# Designing a nanobody against a Neisseriales tetratricopeptide repeat

The target is a tetratricopeptide repeat protein from Neisseriales, possibly a single domain of it.

Target sequence: MEVFAAFAASLGLMVSYYLMRRLWRQLRYVKPRDRGIDPVGEAEVFLAYGKVSEAVRVLKATVREEPDNLPAKITLLRAYSHSGDSKAYSLLARDVESRLQGQPVWKTIQQHGRELDPTNPLFNR

Starting nanobody (VHH): QVQLVESGGGLVQAEGSLRLSCLVSGDIFSSYMLGWYRQAPGKQREFVARISSNGNTAYADSVRGRFTISKDNSKKTLYLQMGSLQPEDTAVYYCRLFGFDGYWGQGTQVTVSS

Here is the predicted structure of the unmutated complex.
């Protein structure tokens, strides 16, 4: 009796986790219905108009409030790649390596990292 | 669309001087890092010099002390003053606008005769 109840509860938790994870993945792609200010989208507009300093300000605040916001960190790397802030670029690239390694965007980050900080092993491995 | 147009290349004798220019179309000139690369025949494109949006400069060791990078934001023009030129400086020189959304120029030939 107790063994079957424990198994059923574990299965329920696993199913709930899977459904919640799937929902969160879908919510991460729901951007057209965002009525609030999307700070990553705002920063991308700033970058499109060459307002790199404004983009950096918005994105740094976003990363401080949401340390797991990977899109914000990638956009911040883009901003640093344009301004040429090599130190900030390399520090942020190190922070995101484990989550991006193996993805196509990581090759892009490494390519531009070699331009900014060519001897850094992070961009050469 | 941003375009980079290099000029000022040509043939020059060893120990001579040359100034390259790169005109950048678009309003992003002052806020982006800019630089110069070069490619000699049969070799990989290599870094020469860069200037950050703040004006901080960096140079390849092979050109340090001989080349000076500068820019004029009002003219949207990047410069490379090349002095004490040697035959080893012979290459196509490319203007570079850095970053994920960056651009390359078409290049200008510099030939240094001995």
């Amino acid at each position: 009796m107790e063994v079957f109840a424990a198994f059923a509860a574990s299965l329920g938790l696993m199913v709930s986790y899977y459904l919640m994870r799937r929902l969160w993945r879908q919510l991460r792609y729901v951007k057209p219905r965002d009525r609030g200010i999307d700070p990553v989208g705002e920063a991308e507009v700033f970058l499109a108009y060459g307002k790199v300093s404004e983009a950096v300000r918005v994105l740094k605040a976003t990363v401080r409030e949401e340390p797991d916001n990977l899109p914000a960190k990638i956009t911040l790397l883009r901003a640093y790649s344009h301004s040429g802030d090599s130190k900030a670029y390399s520090l942020l690239a190190r922070d995101v390596e484990s989550r991006l390694q193996g993805q196509p965007v990581w090759k892009t980050i490494q390519q531009h990292g070699r331009e900014l900080d060519p001897t850094n092993p992070l961009f050469n491995r | 669309q941003v375009q980079l147009v290099e000029s000022g290349g040509g043939l020059v004798q060893a120990e001579g001087s040359l100034r390259l220019s790169c005109l950048v179309s678009g309003d992003i000139f002052s806020s982006y890092m800019l630089g110069w690369y070069r490619q000699a025949p049969g070799k990989q494109r290599e870094f020469v010099a860069r200037i950050s949006s703040n004006g901080n400069t960096a140079y390849a060791d092979s050109v340090r002390g001989r080349f000076t990078i500068s820019k004029d934001n009002s003219k949207k023009t990047l410069y490379l003053q090349m002095g004490s030129l040697q035959p080893e400086d012979t290459a196509v020189y490319y203007c570079r606008l850095f970053g994920f959304d960056g651009y390359w120029g078409q290049g200008t030939q510099v030939t240094v005769s001995s």

The site is mostly helical. It includes the target's Ala48, Gly50 and Val52, a stretch from Leu77 to Tyr89, and another from Thr108 to Leu116. Numbering runs sequentially along each chain and follows no antibody scheme.

All structures here are computed, and each outcome comes from comparing modelled interfaces, with nothing measured. Every trial makes substitutions in the current lead, initially the starting nanobody.

## 1. How does Tyr32Arg in CDR1 fare?

Prediction: It outperforms the starting design in silico and becomes the current lead. Tyrosine lies against the target's Val52 and His82, whereas arginine keeps only His82. Elsewhere, the binder's Ser53 settles against the target's Ser83, while several CDR3 contacts disappear, including Phe98's backbone hydrogen bond to the target's His82. A flexible side chain may let the loops seat differently, but the contacts alone do not explain the gain.

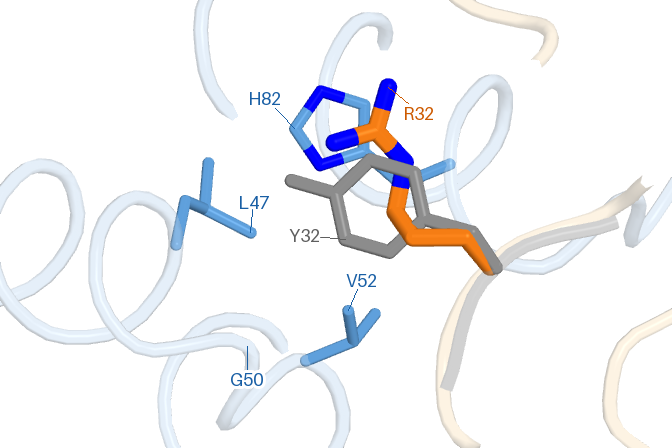
Tyr32Arg is shown with the old side chain in gray, the new one in orange, and the target's Leu47, Gly50, Val52 and His82 in blue. Here and below, any dashes link polar atoms that lie close in one sampled model; a bond that most other predictions lack is treated as absent in the text.

## 2. What do Arg96Ser and Phe100Leu do together in CDR3?

Prediction: The pair underperforms the current lead by a wide margin in silico, and the model cannot place the variant reliably. Arg96 forms a salt bridge with the target's Glu115, which serine cannot replace. Phe100 nestles among the target's Leu77, Arg78, Ser81, Tyr89, Thr108 and His112, where leucine would offer less surface. Either loss could be responsible.

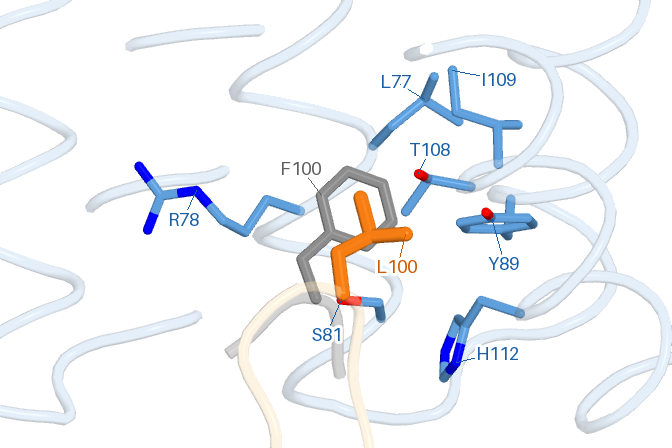
Phe100Leu is shown with target residues including Arg78, Ser81, Tyr89 and His112.

## 3. What follows from Ser53Asn in CDR2 with Gly99Arg in CDR3?

Prediction: This variant underperforms heavily in silico, with no dependable binding arrangement. In the current lead, Ser53 hydrogen-bonds to the backbone of the target's Ser83, and Gly99's backbone bonds to the target's His112. Both substitutions add bulk at close approaches, so crowding is plausible at either.

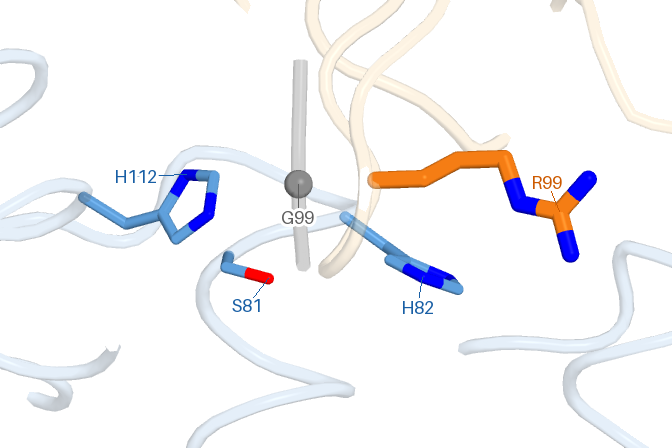
Gly99Arg is laid onto the earlier design's pose near the target's Ser81, His82 and His112.

## 4. How do Arg32Tyr in CDR1 and Asn56Asp in CDR2 compare with the current lead?

Prediction: Together they underperform it substantially in silico. Tyr32 regains the target's Val52, and the binder's Phe98 and Asp101 recover contacts with the target's His82. Position 56 has no lasting contact as either residue. The restored contacts do not account for the decline, and this trial cannot separate the reversion from the added negative charge.

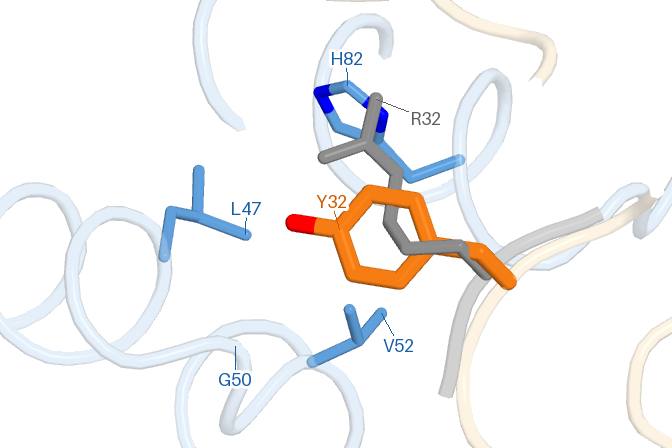
Arg32Tyr is shown beside the target's Leu47, Gly50, Val52 and His82.

## 5. What is the effect of Gly99His in CDR3?

Prediction: On its own, this substitution greatly underperforms the current lead in silico and leaves the docking uncertain. Glycine brings its backbone within hydrogen-bonding distance of the target's His112. A side chain may obstruct that approach or disfavor a loop shape that glycine adopts easily.

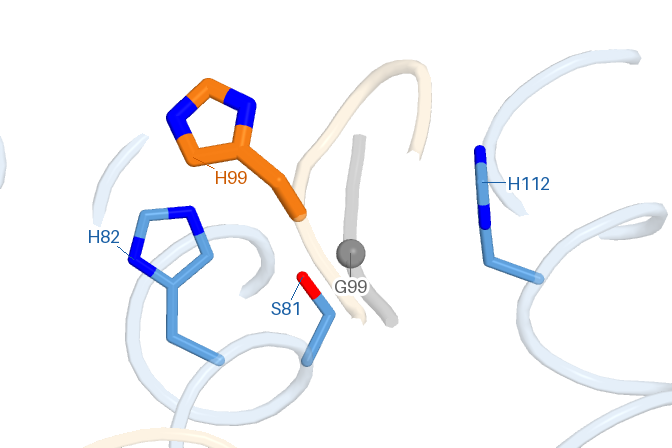
Gly99His is superimposed on the earlier design's pose beside the target's Ser81, His82 and His112.

## 6. What about Gly99Asn?

Prediction: Asparagine also underperforms by a large margin in silico, and no trustworthy complex emerges. It is smaller than histidine and accepts some unusual backbone angles, yet it cannot stand in for glycine beside the target's His112. The position appears to have very little room or conformational slack.

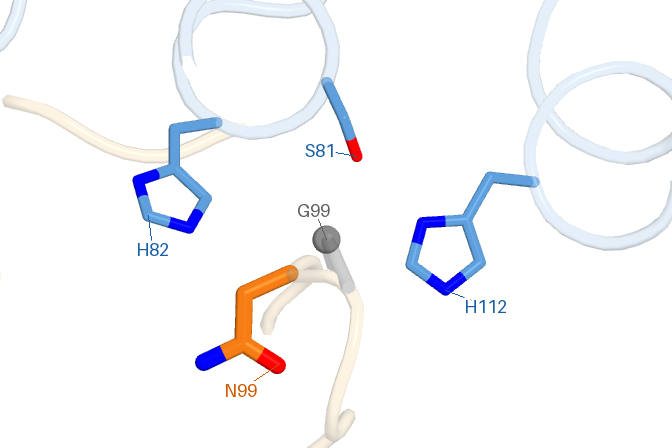
Gly99Asn is shown with the target's Ser81, His82 and His112.

## 7. How does CDR3 respond to Gly99Thr and Phe100Glu?

Prediction: The double substitution underperforms severely in silico, with the nanobody's placement unresolved. Branched threonine would restrict the backbone that reaches the target's His112. Glutamate might pair with the target's Arg78, but it puts a charge where a hydrophobic ring meets the target's Leu77 and Tyr89. Their separate costs are unknown.

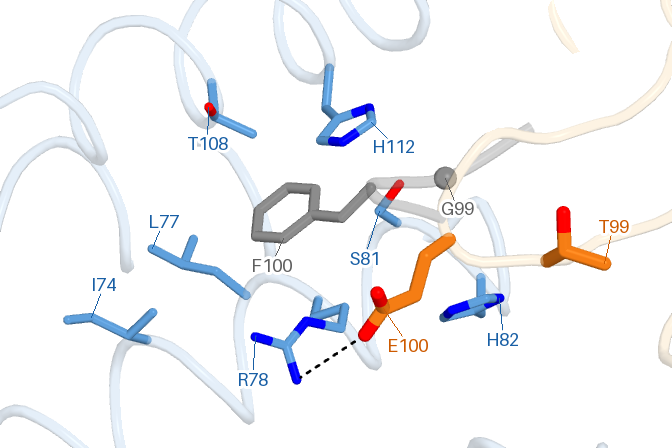
Gly99Thr and Phe100Glu are shown among target residues including Leu77, Arg78, Ser81 and His112.

## 8. What happens with Ser31Phe in CDR1?

Prediction: In silico it underperforms the current lead by far, and the model finds no convincing fit. Serine hydrogen-bonds to the backbone of the target's Gly50 and rests against its Val52. Phenylalanine could suit a valine neighbor chemically, but it lacks the hydroxyl and is probably too large here.

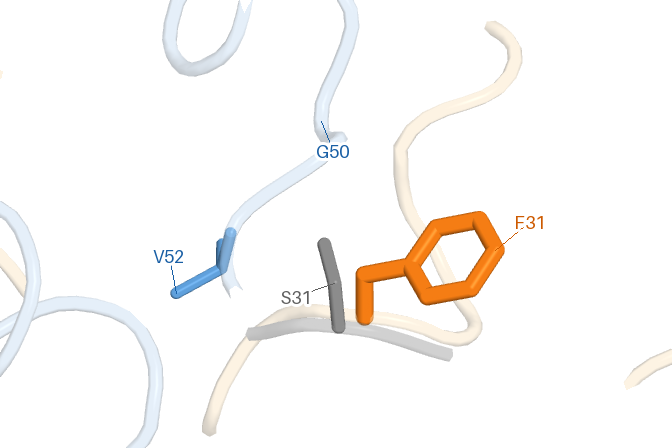
Ser31Phe is shown next to the target's Gly50 and Val52.

## 9. How does Phe100Val in CDR3 perform?

Prediction: Valine underperforms sharply in silico, giving no reliable complex. Phenylalanine spans the target's Leu77, Arg78, Ser81, Tyr89, Thr108 and His112, and its backbone bonds to that Ser81. Short, branched valine probably cannot fill the same space. Since this is the only change, hydrophobic character alone appears insufficient.

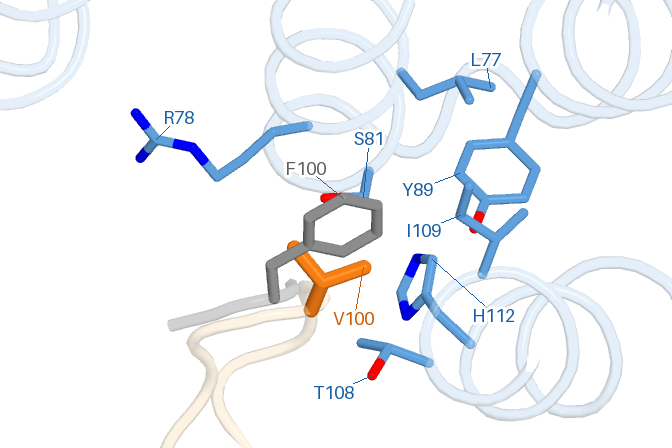
Phe100Val is shown amid target residues including Leu77, Ser81, Tyr89 and His112.

## 10. What does Met33Phe do in CDR1?

Prediction: The variant underperforms the current lead considerably in silico, and its orientation on the target is uncertain. Met33 makes a backbone-to-backbone hydrogen bond with the target's His82 while touching its Gly84 and Leu116. Methionine can bend into a narrow space, whereas a rigid ring may push the backbones apart.

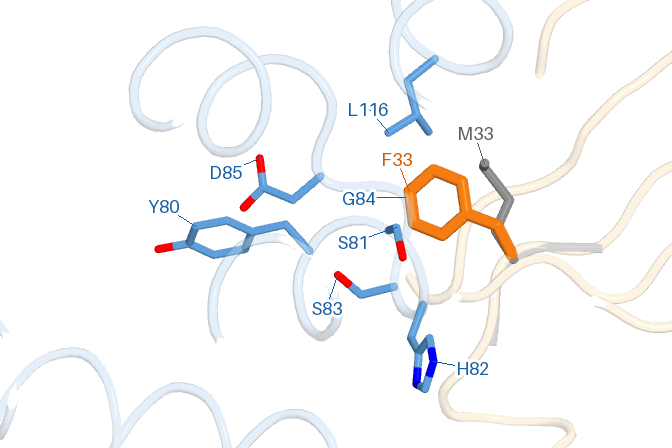
Met33Phe is laid onto the earlier design's pose near the target's His82, Gly84 and Leu116.

## 11. What comes of Ser52Asn in CDR2?

Prediction: Asparagine outperforms serine in silico, and this variant becomes the current lead, retaining Arg32. Serine only grazes the target's Ser83 and Gly84. Asparagine sits against that Gly84 and hydrogen-bonds to its backbone. The longer polar side chain probably closes a gap, and glycine's lack of a side chain leaves the backbone accessible.

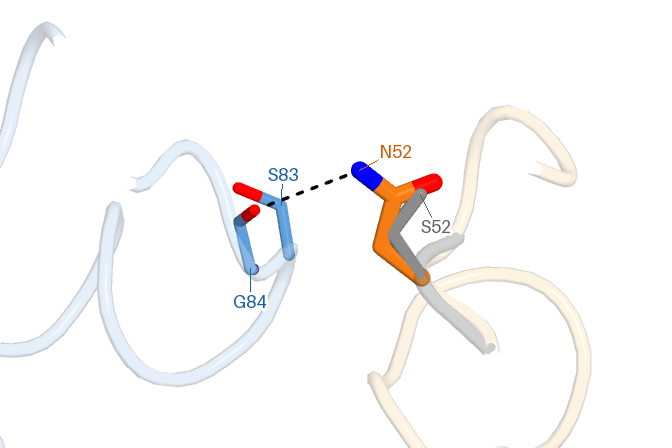
Ser52Asn is shown beside the target's Ser83 and Gly84.

## 12. How do Asn54Ser in CDR2 and Asp101Asn in CDR3 fare together?

Prediction: The pair outperforms the current lead in silico, and both are carried forward. Position 54 makes no steady contact before or after. Asp101 hydrogen-bonds to the target's His82, while neutral Asn101 merely brushes the target's Arg78.

The binder's Phe100 gains a backbone hydrogen bond to the target's His82 but leaves its Leu77, and Gly99 loses its bond to the target's His112. A reseated CDR3 may explain the gain, though neither substitution can be credited alone.

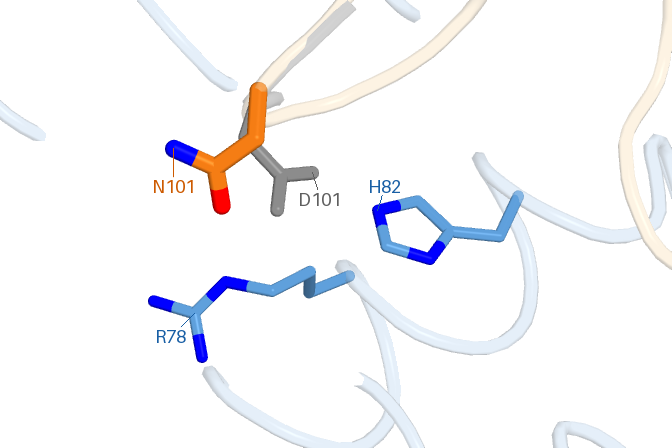
Asp101Asn is shown with the target's Arg78 and His82.

## 13. What results from Arg32Lys in CDR1 with Phe100Pro in CDR3?

Prediction: This combination underperforms the current lead drastically in silico, with no well-defined docking. Lysine keeps the positive charge but lacks arginine's flat end group, which may matter beside the target's His82. Proline removes the aromatic ring and constrains a backbone that bonds to the target's Ser81 and His82. Proline seems the likelier cause, but neither is tested alone.

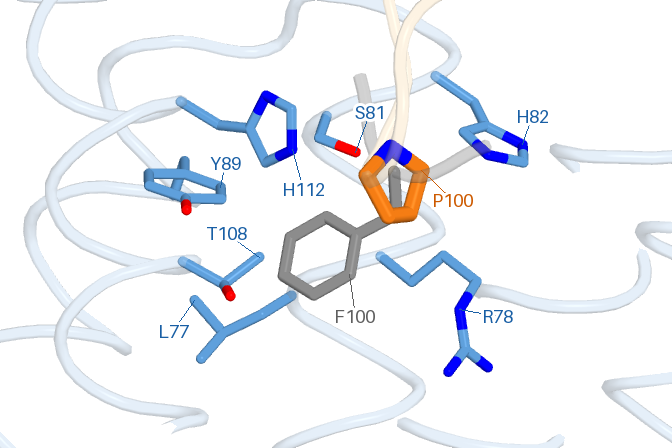
Phe100Pro is superimposed on the earlier design's pose among target residues including Arg78, Ser81, His82 and His112.

## 14. What do Phe98Lys and Phe100Glu do in CDR3?

Prediction: They underperform by a wide margin in silico, and the model settles on no reliable position. Phe98 leans on the target's Glu115, and Phe100 contacts its Arg78, so both new charges would seem to have partners. Any such attraction apparently fails to make up for losing the rings, although the two effects cannot be separated.

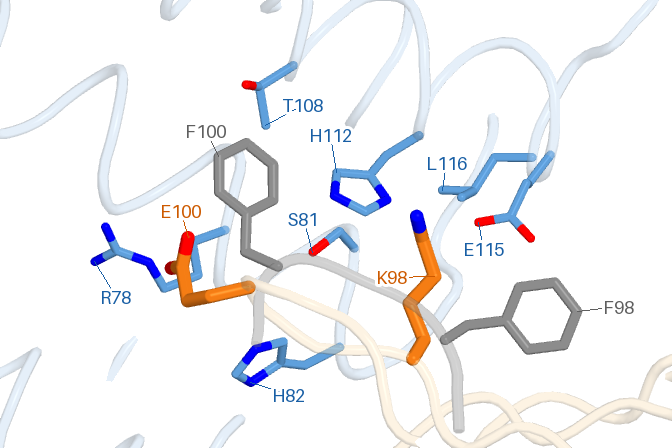
Phe98Lys and Phe100Glu are laid onto the earlier design's pose near target residues including Arg78, His112 and Glu115.

## 15. How does Arg32Tyr fare by itself?

Prediction: The reversion strongly underperforms the current lead in silico. Tyrosine again touches the target's Val52 as well as its His82. The backbone hydrogen bond to that His82 switches from the binder's Phe100 to Phe98, suggesting that position 32 influences how CDR3 sits. As in trials 1 and 4, the arginine design is favored despite touching less of the target at this position.

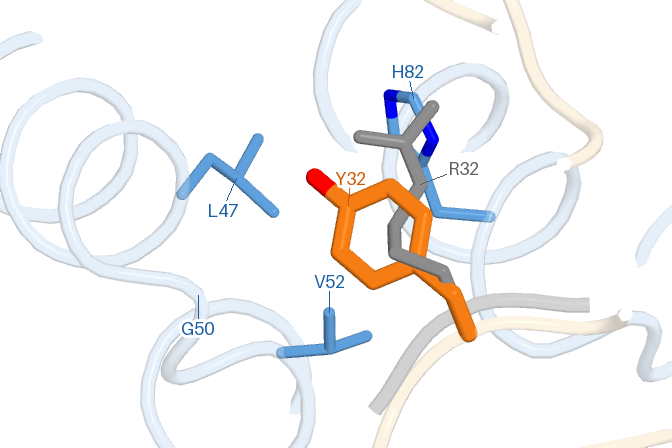
Arg32Tyr is shown with the target's Leu47, Gly50, Val52 and His82.

## 16. What is the outcome of Gly99Ala with Phe100Tyr in CDR3?

Prediction: These small additions underperform the current lead greatly in silico, yielding no credible complex. Gly99 now only skims the target's Ser81 and His112, so a methyl group might disturb the loop's shape. Tyrosine's hydroxyl might fit poorly where Phe100 meets the target's Thr108 and Ile109. Either could account for the result.

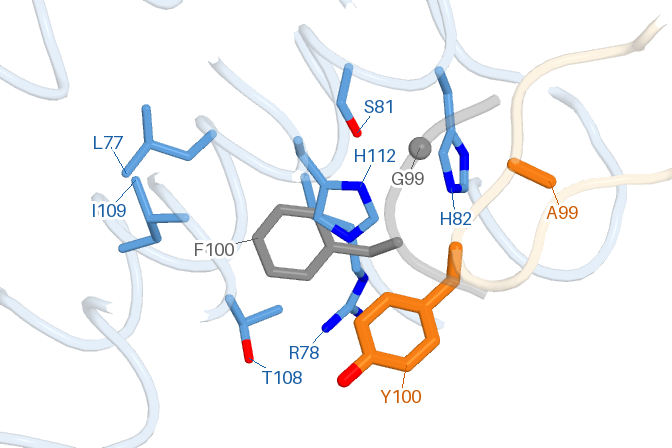
Gly99Ala and Phe100Tyr are shown among target residues including Ser81, Thr108, Ile109 and His112.

## Which design comes out on top?

The best design is that of trial 12, carrying Tyr32Arg, Ser52Asn, Asn54Ser and Asp101Asn. It far outperforms the starting nanobody in silico, and its interface is modelled with confidence.

Final sequence: QVQLVESGGGLVQAEGSLRLSCLVSGDIFSSRMLGWYRQAPGKQREFVARINSSGNTAYADSVRGRFTISKDNSKKTLYLQMGSLQPEDTAVYYCRLFGFNGYWGQGTQVTVSS

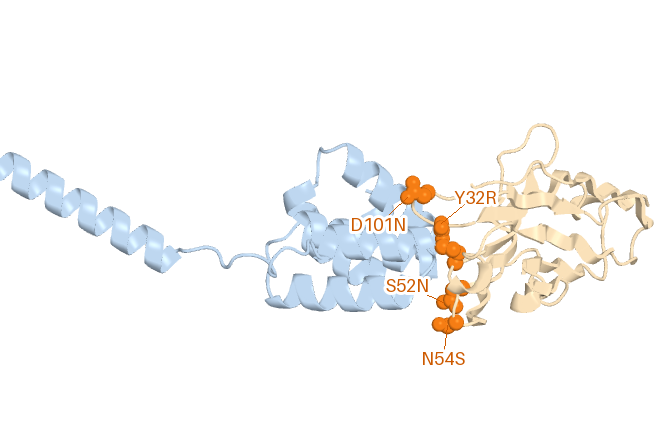
The final complex has the target in pale blue, the binder in pale orange, and side chains that differ from the start as orange spheres.

## What does this target want from a binder?

The predictions favor close hydrogen bonding around the target's Ser81 to Gly84, supplied by the binder's Met33, Asn52, Ser53 and Phe100. They favor phenylalanine at 100 between the target's helices, with glycine before it. In CDR1 they prefer small, polar serine at 31, arginine over tyrosine at 32, and flexible methionine at 33. In CDR2, asparagine at 52 reaches the target's backbone better than serine.

The modelled interface also surrounds the target's Glu115 with the binder's Tyr37, Arg96 and Phe98, while the binder's Ile28 meets the target's Gly50 and its Arg50 bonds to the backbone of the target's Leu116. None of these binder positions is tested alone, and Ser54 and Asn101 are supported only as a pair.

The predictions argue against aromatic bulk at 31 to 33 and against replacing Gly99 or Phe100. Every variant altering either of those CDR3 residues fares far worse, though only Gly99His, Gly99Asn and Phe100Val isolate the effect.